# Mutants of a minibinder against a YozE SAM-like domain-containing protein

The starting design is an 87-residue helical minibinder that sits with its first two helices against a largely helical face of its target, a YozE SAM-like domain-containing protein from Bacilli. All structures and changes in binding described here are computed, not measured.

Target sequence: MSNKNEHGFWEWLQIDYFSRFPDATNDDVTKFLLRFTEASKNSTKEGSKIIEELFEEERKRRKGR

Starting design: SNIFDLLRSIIQQAKRASPEEAEKKIEVMNFISDDIAENPGVDDRARRRVHGLLDRVKVASIDEALRYLEEIVDILEADRRARRAAQ

Modelled complex:
Amino acid sequence: MSNKNEHGFWEWLQIDYFSRFPDATNDDVTKFLLRFTEASKNSTKEGSKIIEELFEEERKRRKGR
Amino acid sequence: SNIFDLLRSIIQQAKRASPEEAEKKIEVMNFISDDIAENPGVDDRARRRVHGLLDRVKVASIDEALRYLEEIVDILEADRRARRAAQ
């Protein structure tokens, strides 16, 4: 799921999040990370697919705000 | 912005949050910390210390868990800093 060889995976993910949603807060990214950890436990999908689906859901959620 | 600064920010948020929200924040910090500690480059002593603290978080009050998480973040950041200085 996560790349075990990259100490910076979580840094990459939070950087990618803020690049997509530059007006987001740390609370927003925290909730996104929680959703990712929950999805990773409950899904057979590859991590990259989980991440892309969660980003699309986040985009829709933030657009509807 | 680095992951350890984010984790410290989440700790401060949790200190001011409702108990329900604080528990969710602790959960995400546990997951991330454990994954970081599992990286093969992390020093064995540092990894063992982090795992011991994570075990204590599981049975701690919210205030105690947040104190343990602060220590975990410090250990992991010091480990990464030491590894980068040795390159």

On binder helix 1, Ile3, Leu6, Ser9 and Ile10 follow a strip running from target Trp10 and Glu11 to Thr30. On binder helix 2, Phe31, Ile32, Asp35 and Ile36 gather around target Trp10, while binder Lys24, Glu27 and Val28 face the target stretch from Leu33 to Lys41. Binder Arg80, on helix 4, forms a salt bridge with target Glu11. Every mutation is in the binder, and each mutant is compared with the parent sequence, the best design up to that point.

1. The first mutant has tyrosine in place of Lys24, a helix 2 residue that rests against target Leu34. Due to this mutation, the predicted interaction is severely undermined. No reliable bound arrangement emerges, so the cause is uncertain, though a rigid aromatic ring may fit poorly where a flexible chain lay.

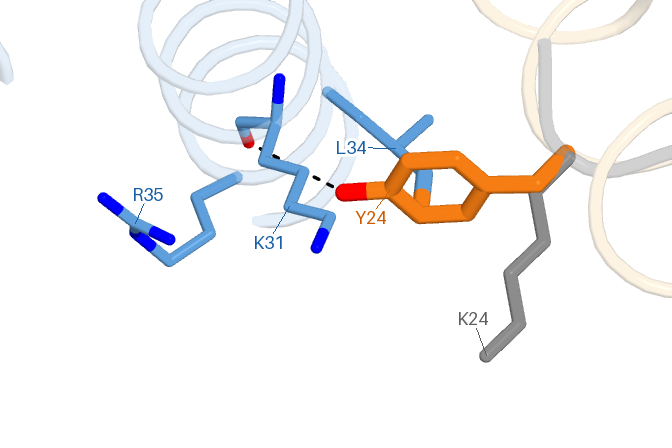
Tyrosine in place of Lys24 near target Lys31, Leu34 and Arg35, with the old side chain gray, the new one orange and target residues blue. Only one of the repeated predictions is pictured each time, with dashes for its possible hydrogen bonds; the text follows the consensus of the predictions, so the two can differ.

2. Alanine replaces Val28, glycine replaces Phe31 and phenylalanine replaces Arg84. In the parent, Val28 touches target Leu33, Leu34 and Thr37, Phe31 lies against target Trp10, Thr37 and Lys41, and Arg84 only grazes target Glu11. The combined change seems to hurt predicted binding badly, and the binder cannot be placed with confidence. Loss of nonpolar bulk from helix 2 is a likely cause, but the mutations cannot be judged separately.

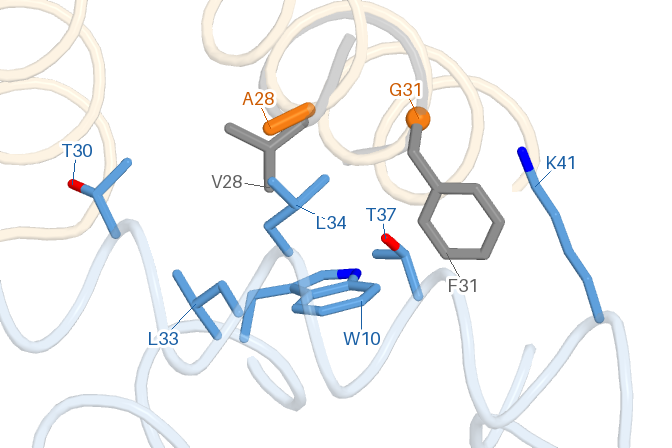
Alanine in place of Val28 and glycine in place of Phe31, laid onto the parent's pose beside target Trp10, Leu33, Leu34 and Thr37.

3. This mutant carries glutamate in place of Lys24, reversing the charge next to target Leu34. The computed result for binding is a loss relative to the parent sequence. Glutamate still touches that leucine, so its contacts do not explain the loss; repulsion from nearby target Glu38 is one possibility.

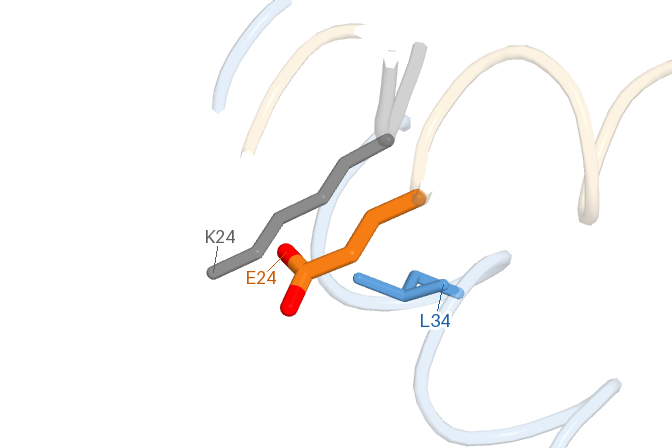
Glutamate in place of Lys24, beside target Leu34.

4. Glycine takes the place of Ile3, which leans on target Trp10 and Glu11 from the start of helix 1. With the parent sequence as the baseline, the mutation lowers predicted affinity. Glycine only brushes target Glu11 and Gln14. Binder Asp35 trades its hydrogen bond to the target Trp10 side chain for bonds to the backbone there, binder Asn39 bonds to the backbone of target Asn5, and binder Phe31 leaves target Lys41. These adjustments apparently cannot replace the isoleucine's packing.

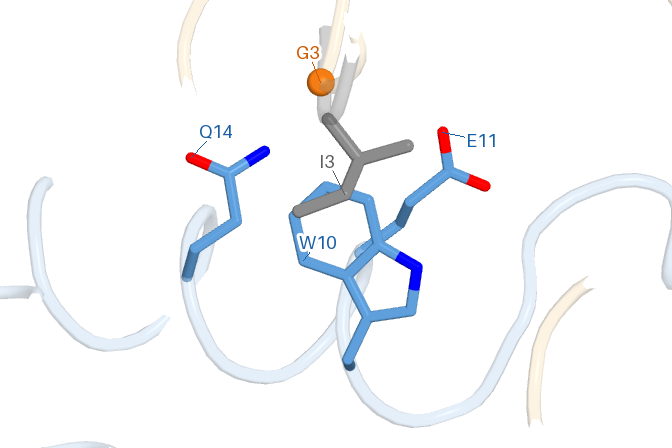
Glycine in place of Ile3, with target Trp10, Glu11 and Gln14.

5. Isoleucine stands in place of Arg80, the helix 4 partner of target Glu11. Due to this mutation, the modelled interaction is reinforced, and the mutant becomes the parent sequence. Ile80 settles against Glu6 and His7 in a target loop. This packing seems to outweigh the loss of both the salt bridge and the contact between binder Phe31 and target Lys41.

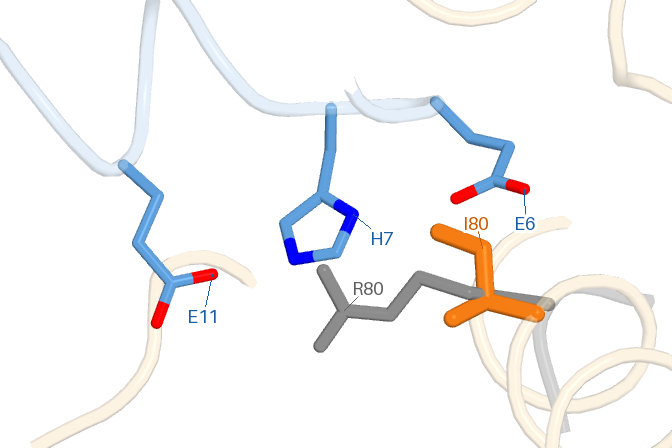
Isoleucine in place of Arg80, with target Glu6, His7 and Glu11.

6. Serine replaces Ile3, which now touches target His7, Trp10 and Glu11 and hydrogen-bonds through its backbone to target Gln14. The change seems to hurt greatly in the prediction, and no dependable binding mode is found. Together with the glycine mutant, this suggests that the position needs a sizeable nonpolar side chain.

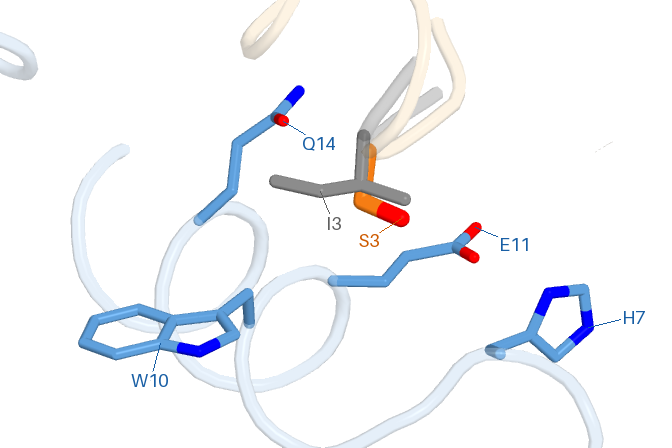
Serine in place of Ile3, with target His7, Trp10, Glu11 and Gln14.

7. Leucine takes the place of Asn39, a loop residue that hydrogen-bonds to the backbone of target Asn5 and touches target Glu6. Binding is computed for this mutant, and the result is a large loss relative to the parent sequence. Its position on the target is unresolved. Leucine has no amide for hydrogen bonding and may also suit the binder's loop shape less well.

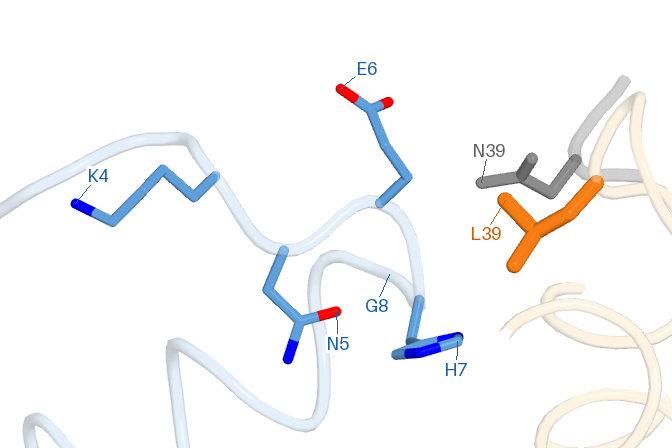
Leucine in place of Asn39, beside the target stretch from Lys4 to Gly8.

8. This mutant has arginine in place of Lys24, aspartate in place of Glu27 and arginine in place of Ile80. The old residues meet the target at Leu34, at Lys41, and at Glu6 and His7, respectively. Against the parent baseline, the set lowers predicted affinity. Binder Arg24, Asp27 and Arg80 form salt bridges with target Glu38, Lys41 and Glu11, in that order. Giving up the Ile80 packing could account for the loss, consistent with mutant 5, although the other mutations may contribute.

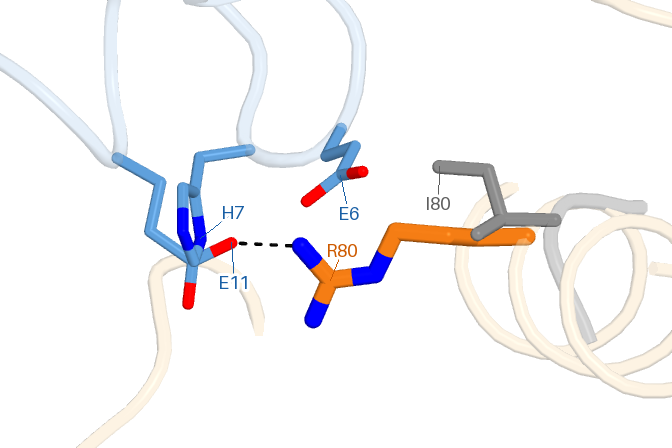
Arginine in place of Ile80, with target Glu6, His7 and Glu11.

9. Glutamate replaces Arg83, a helix 4 residue that lies against target Glu6 and pairs with its charge. The predicted interaction is essentially undisturbed, and the mutation is not carried forward. Glu83 makes no lasting contact, while binder Asn39 picks up target Lys4. The lost salt bridge probably contributes little, as is common for charge pairs exposed to water.

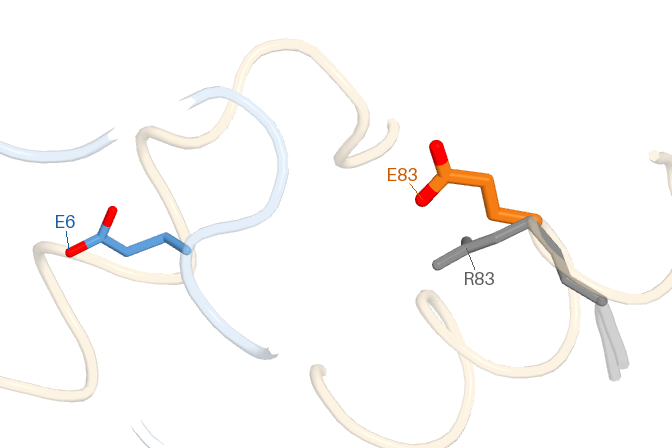
Glutamate in place of Arg83, near target Glu6.

10. Threonine stands in place of Phe31, whose ring meets target Trp10, Thr37 and Ser40 in this parent. The change seems to hurt modelled binding severely, leaving no trustworthy structure of the complex. A short, partly polar side chain probably cannot cover the target tryptophan, and threonine's branching near the backbone is also unfavorable in a helix.

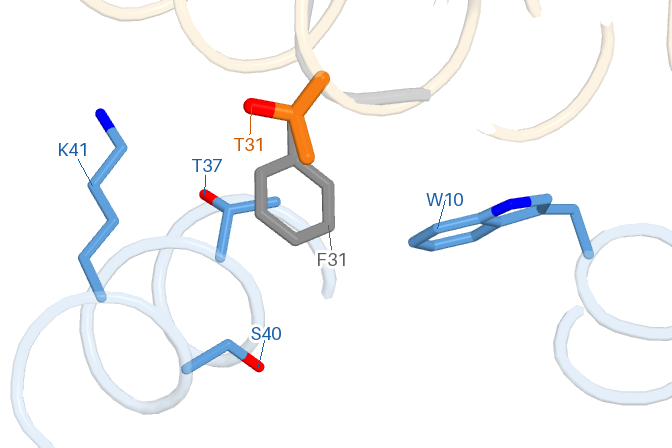
Threonine in place of Phe31, laid onto the parent's pose with target Trp10, Thr37, Ser40 and Lys41.

11. Threonine again replaces Phe31, now with isoleucine in place of Gln13 and glutamate in place of Ile80. Gln13, on helix 1, hydrogen-bonds to target Thr30, Phe31 covers target Trp10, and Ile80 touches target Glu6 and His7. The computed result is a heavy loss of binding relative to the parent sequence, with no settled placement. Thr31 alone produces a large loss, so little can be inferred about the other two mutations.

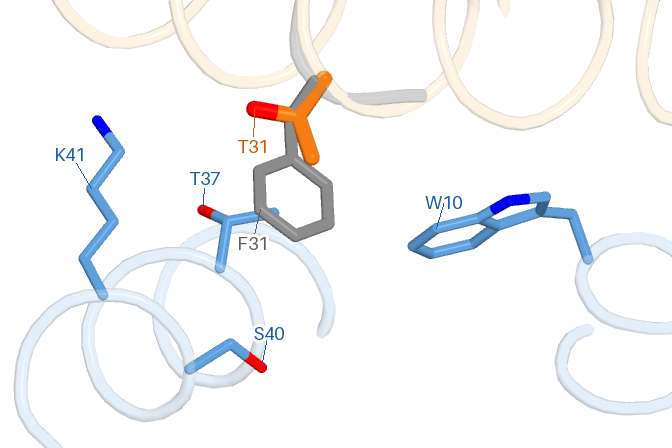
This mutant's threonine in place of Phe31, overlaid on the parent's pose near target Trp10, Thr37, Ser40 and Lys41.

12. Arginine takes the place of Phe31, opposite target Trp10, Thr37 and Ser40. With the parent sequence as the baseline, it sharply lowers expected affinity, and the bound arrangement is uncertain. Length alone does not appear to suffice: a charged group is costly to bury, and target Lys41 nearby may repel it.

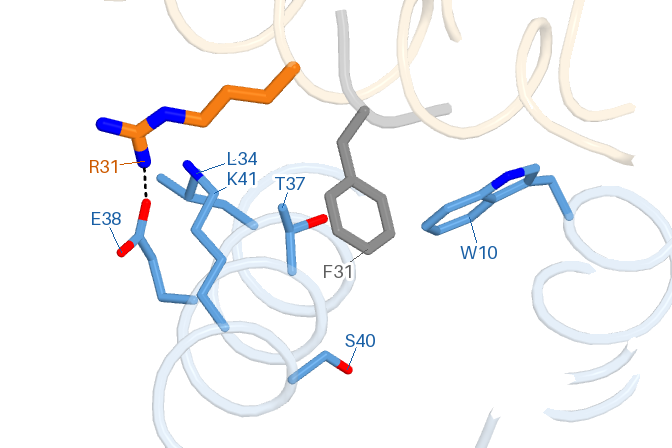
Arginine in place of Phe31, with target Trp10, Thr37, Glu38 and Lys41 among the residues drawn.

13. Leucine replaces Val28, which in this parent reaches only target Leu34 from helix 2. Due to this mutation, the predicted interaction is strongly reinforced, and the mutant, carrying Leu28 and Ile80, becomes the parent sequence. Leu28 spans target Leu33 and Leu34. Helix 1 also engages more closely: binder Ser9 rests on target Asn26, and binder Gln13 and Arg16 meet target Asp27, the arginine through a salt bridge. The longer side chain probably fills the hydrophobic patch better and helps seat both helices.

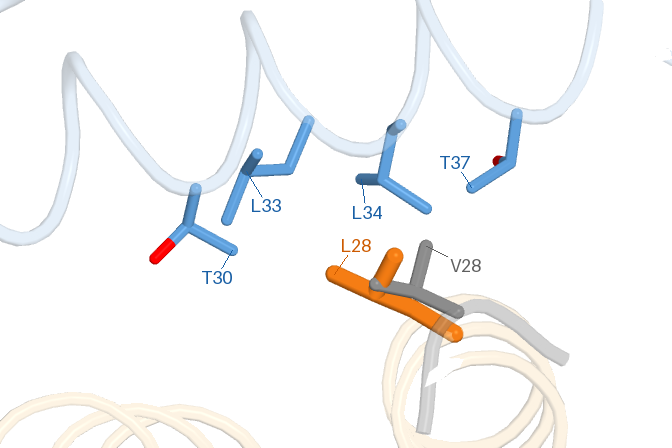
Leucine in place of Val28, with target Thr30, Leu33, Leu34 and Thr37.

14. Leucine stands in place of Phe31, which now contacts target Trp10 and Thr37. The change seems to do almost nothing to predicted binding, and the parent is retained. Leu31 keeps only the contact with target Trp10, which binder Leu28 now also reaches. Binder Asp35 loses its hydrogen bond to that side chain, and binder Ile80 leaves target His7. Set beside threonine and arginine, this suggests that position 31 needs hydrophobic bulk but not an aromatic ring.

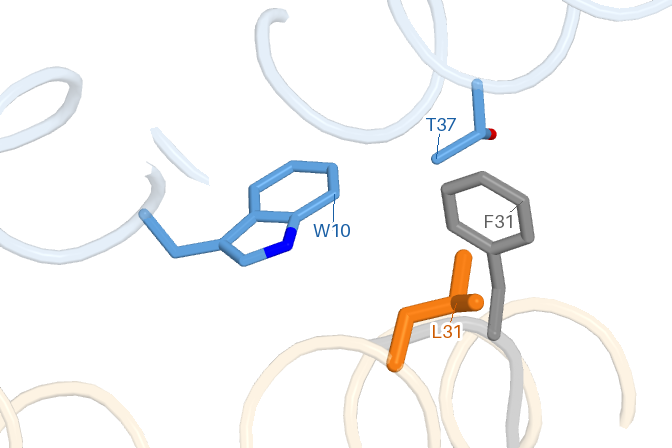
Leucine in place of Phe31, with target Trp10 and Thr37.

15. Isoleucine replaces Gln13, which lies against target Asp27 and Thr30 and hydrogen-bonds to both. Modelled binding shows a large loss relative to the parent sequence. Ile13 holds no stable contact and the binder shifts, parting its Ser9 from target Asn26 and its Arg16 from target Asp27. The glutamine amide likely anchors helix 1 to this polar patch in a way a hydrocarbon cannot.

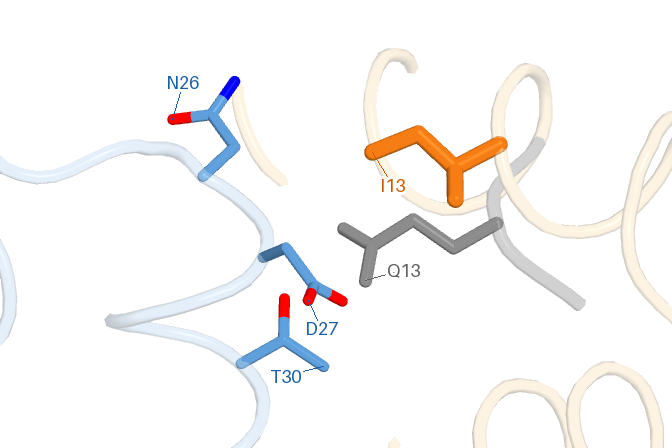
Isoleucine in place of Gln13, with target Asn26, Asp27 and Thr30.

16. This mutant has glutamate in place of Ser9, isoleucine in place of Asp35 and leucine in place of Arg84. Ser9 hydrogen-bonds to target Asn26, Asp35 does so to target Trp10, and Arg84 skims target Glu11. Compared with the parent baseline, the combination greatly lowers predicted affinity, and no convincing complex forms. The removed hydrogen bonds are a plausible cause, but no single mutation can be blamed.

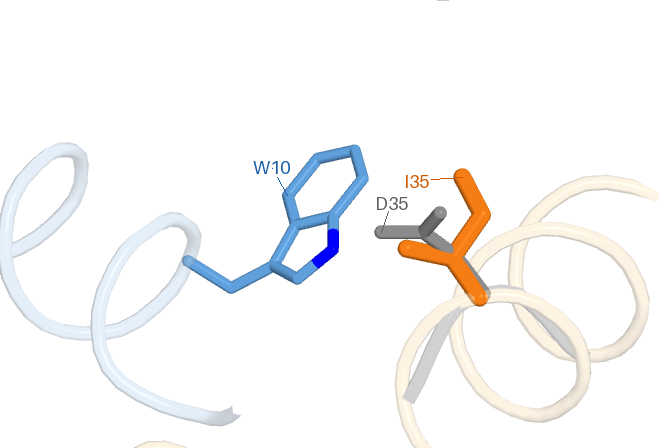
Isoleucine in place of Asp35, laid onto the parent's pose beside target Trp10.

17. Arginine replaces Lys15, leucine replaces Phe31 and arginine replaces Ile80. Lys15, on helix 1, has no persistent target contact, Phe31 touches target Trp10 and Thr37, and Ile80 touches target His7. Due to these mutations together, the predicted interaction is reinforced, and all three are kept. Arg15 stays off the interface, Leu31 rests on target Trp10, and Arg80 regains the salt bridge with target Glu11. Binder Ser1 now meets target Phe18 and Asn26, binder Ile3 exchanges target Trp10 for Gln14, and binder Asp35 loses its hydrogen bond to the tryptophan side chain. Leu31 alone is neutral and Arg80 is less favorable than isoleucine in an earlier parent, so the gain may depend on context; the contacts do not identify its source.

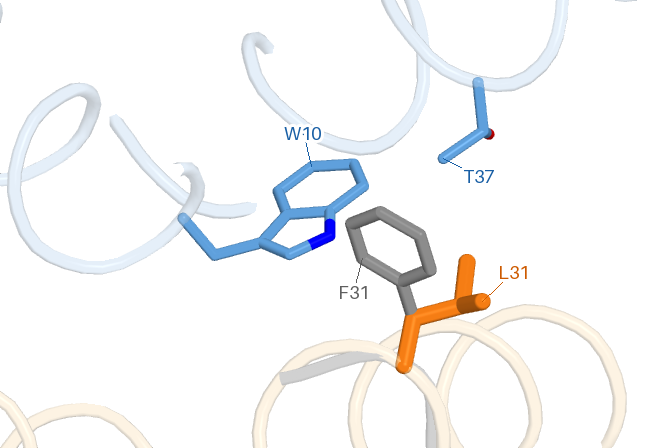
Leucine in place of Phe31, with the old binder laid onto the new pose beside target Trp10 and Thr37.

Mutant 17 is the best design overall, with a confidently modelled interface and far better predicted binding than the starting design. It differs from the start by arginine in place of Lys15 and leucine in place of both Val28 and Phe31.

Final design: SNIFDLLRSIIQQARRASPEEAEKKIELMNLISDDIAENPGVDDRARRRVHGLLDRVKVASIDEALRYLEEIVDILEADRRARRAAQ

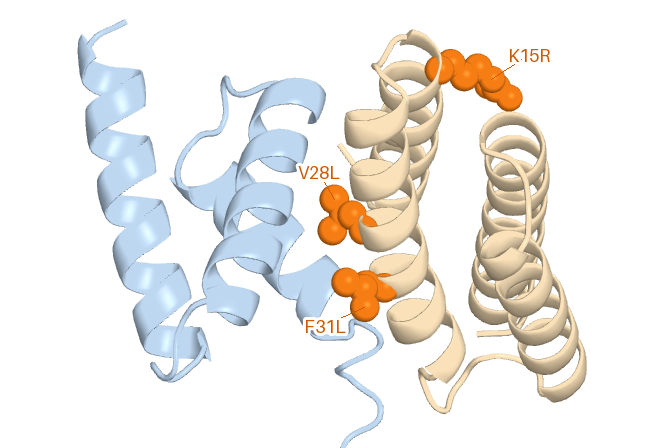
The final complex, with the target pale blue, the binder pale orange and the side chains that differ from the start as orange spheres.

The predictions favor a binder that covers target Trp10, Leu33 and Leu34 with sizeable nonpolar side chains from helix 2. Leucine at binder position 28 gives the clearest single gain, position 31 accepts phenylalanine or leucine, and the unvaried Ile32 completes the cluster. On helix 1, position 3 prefers isoleucine to glycine or serine.

Around this core, the predictions favor hydrogen-bonding residues: binder Gln13 against target Asp27 and Thr30, binder Asn39 against the target loop backbone and, less certainly, binder Asp35 beside target Trp10. Binder position 80 can use isoleucine on that loop or arginine on target Glu11, depending on the rest of the sequence, whereas the salt bridge from position 83 appears dispensable. The predictions disfavor small or charged residues at binder position 31, hydrophobic replacements for the amides at 13 and 39, and tyrosine or glutamate in place of Lys24.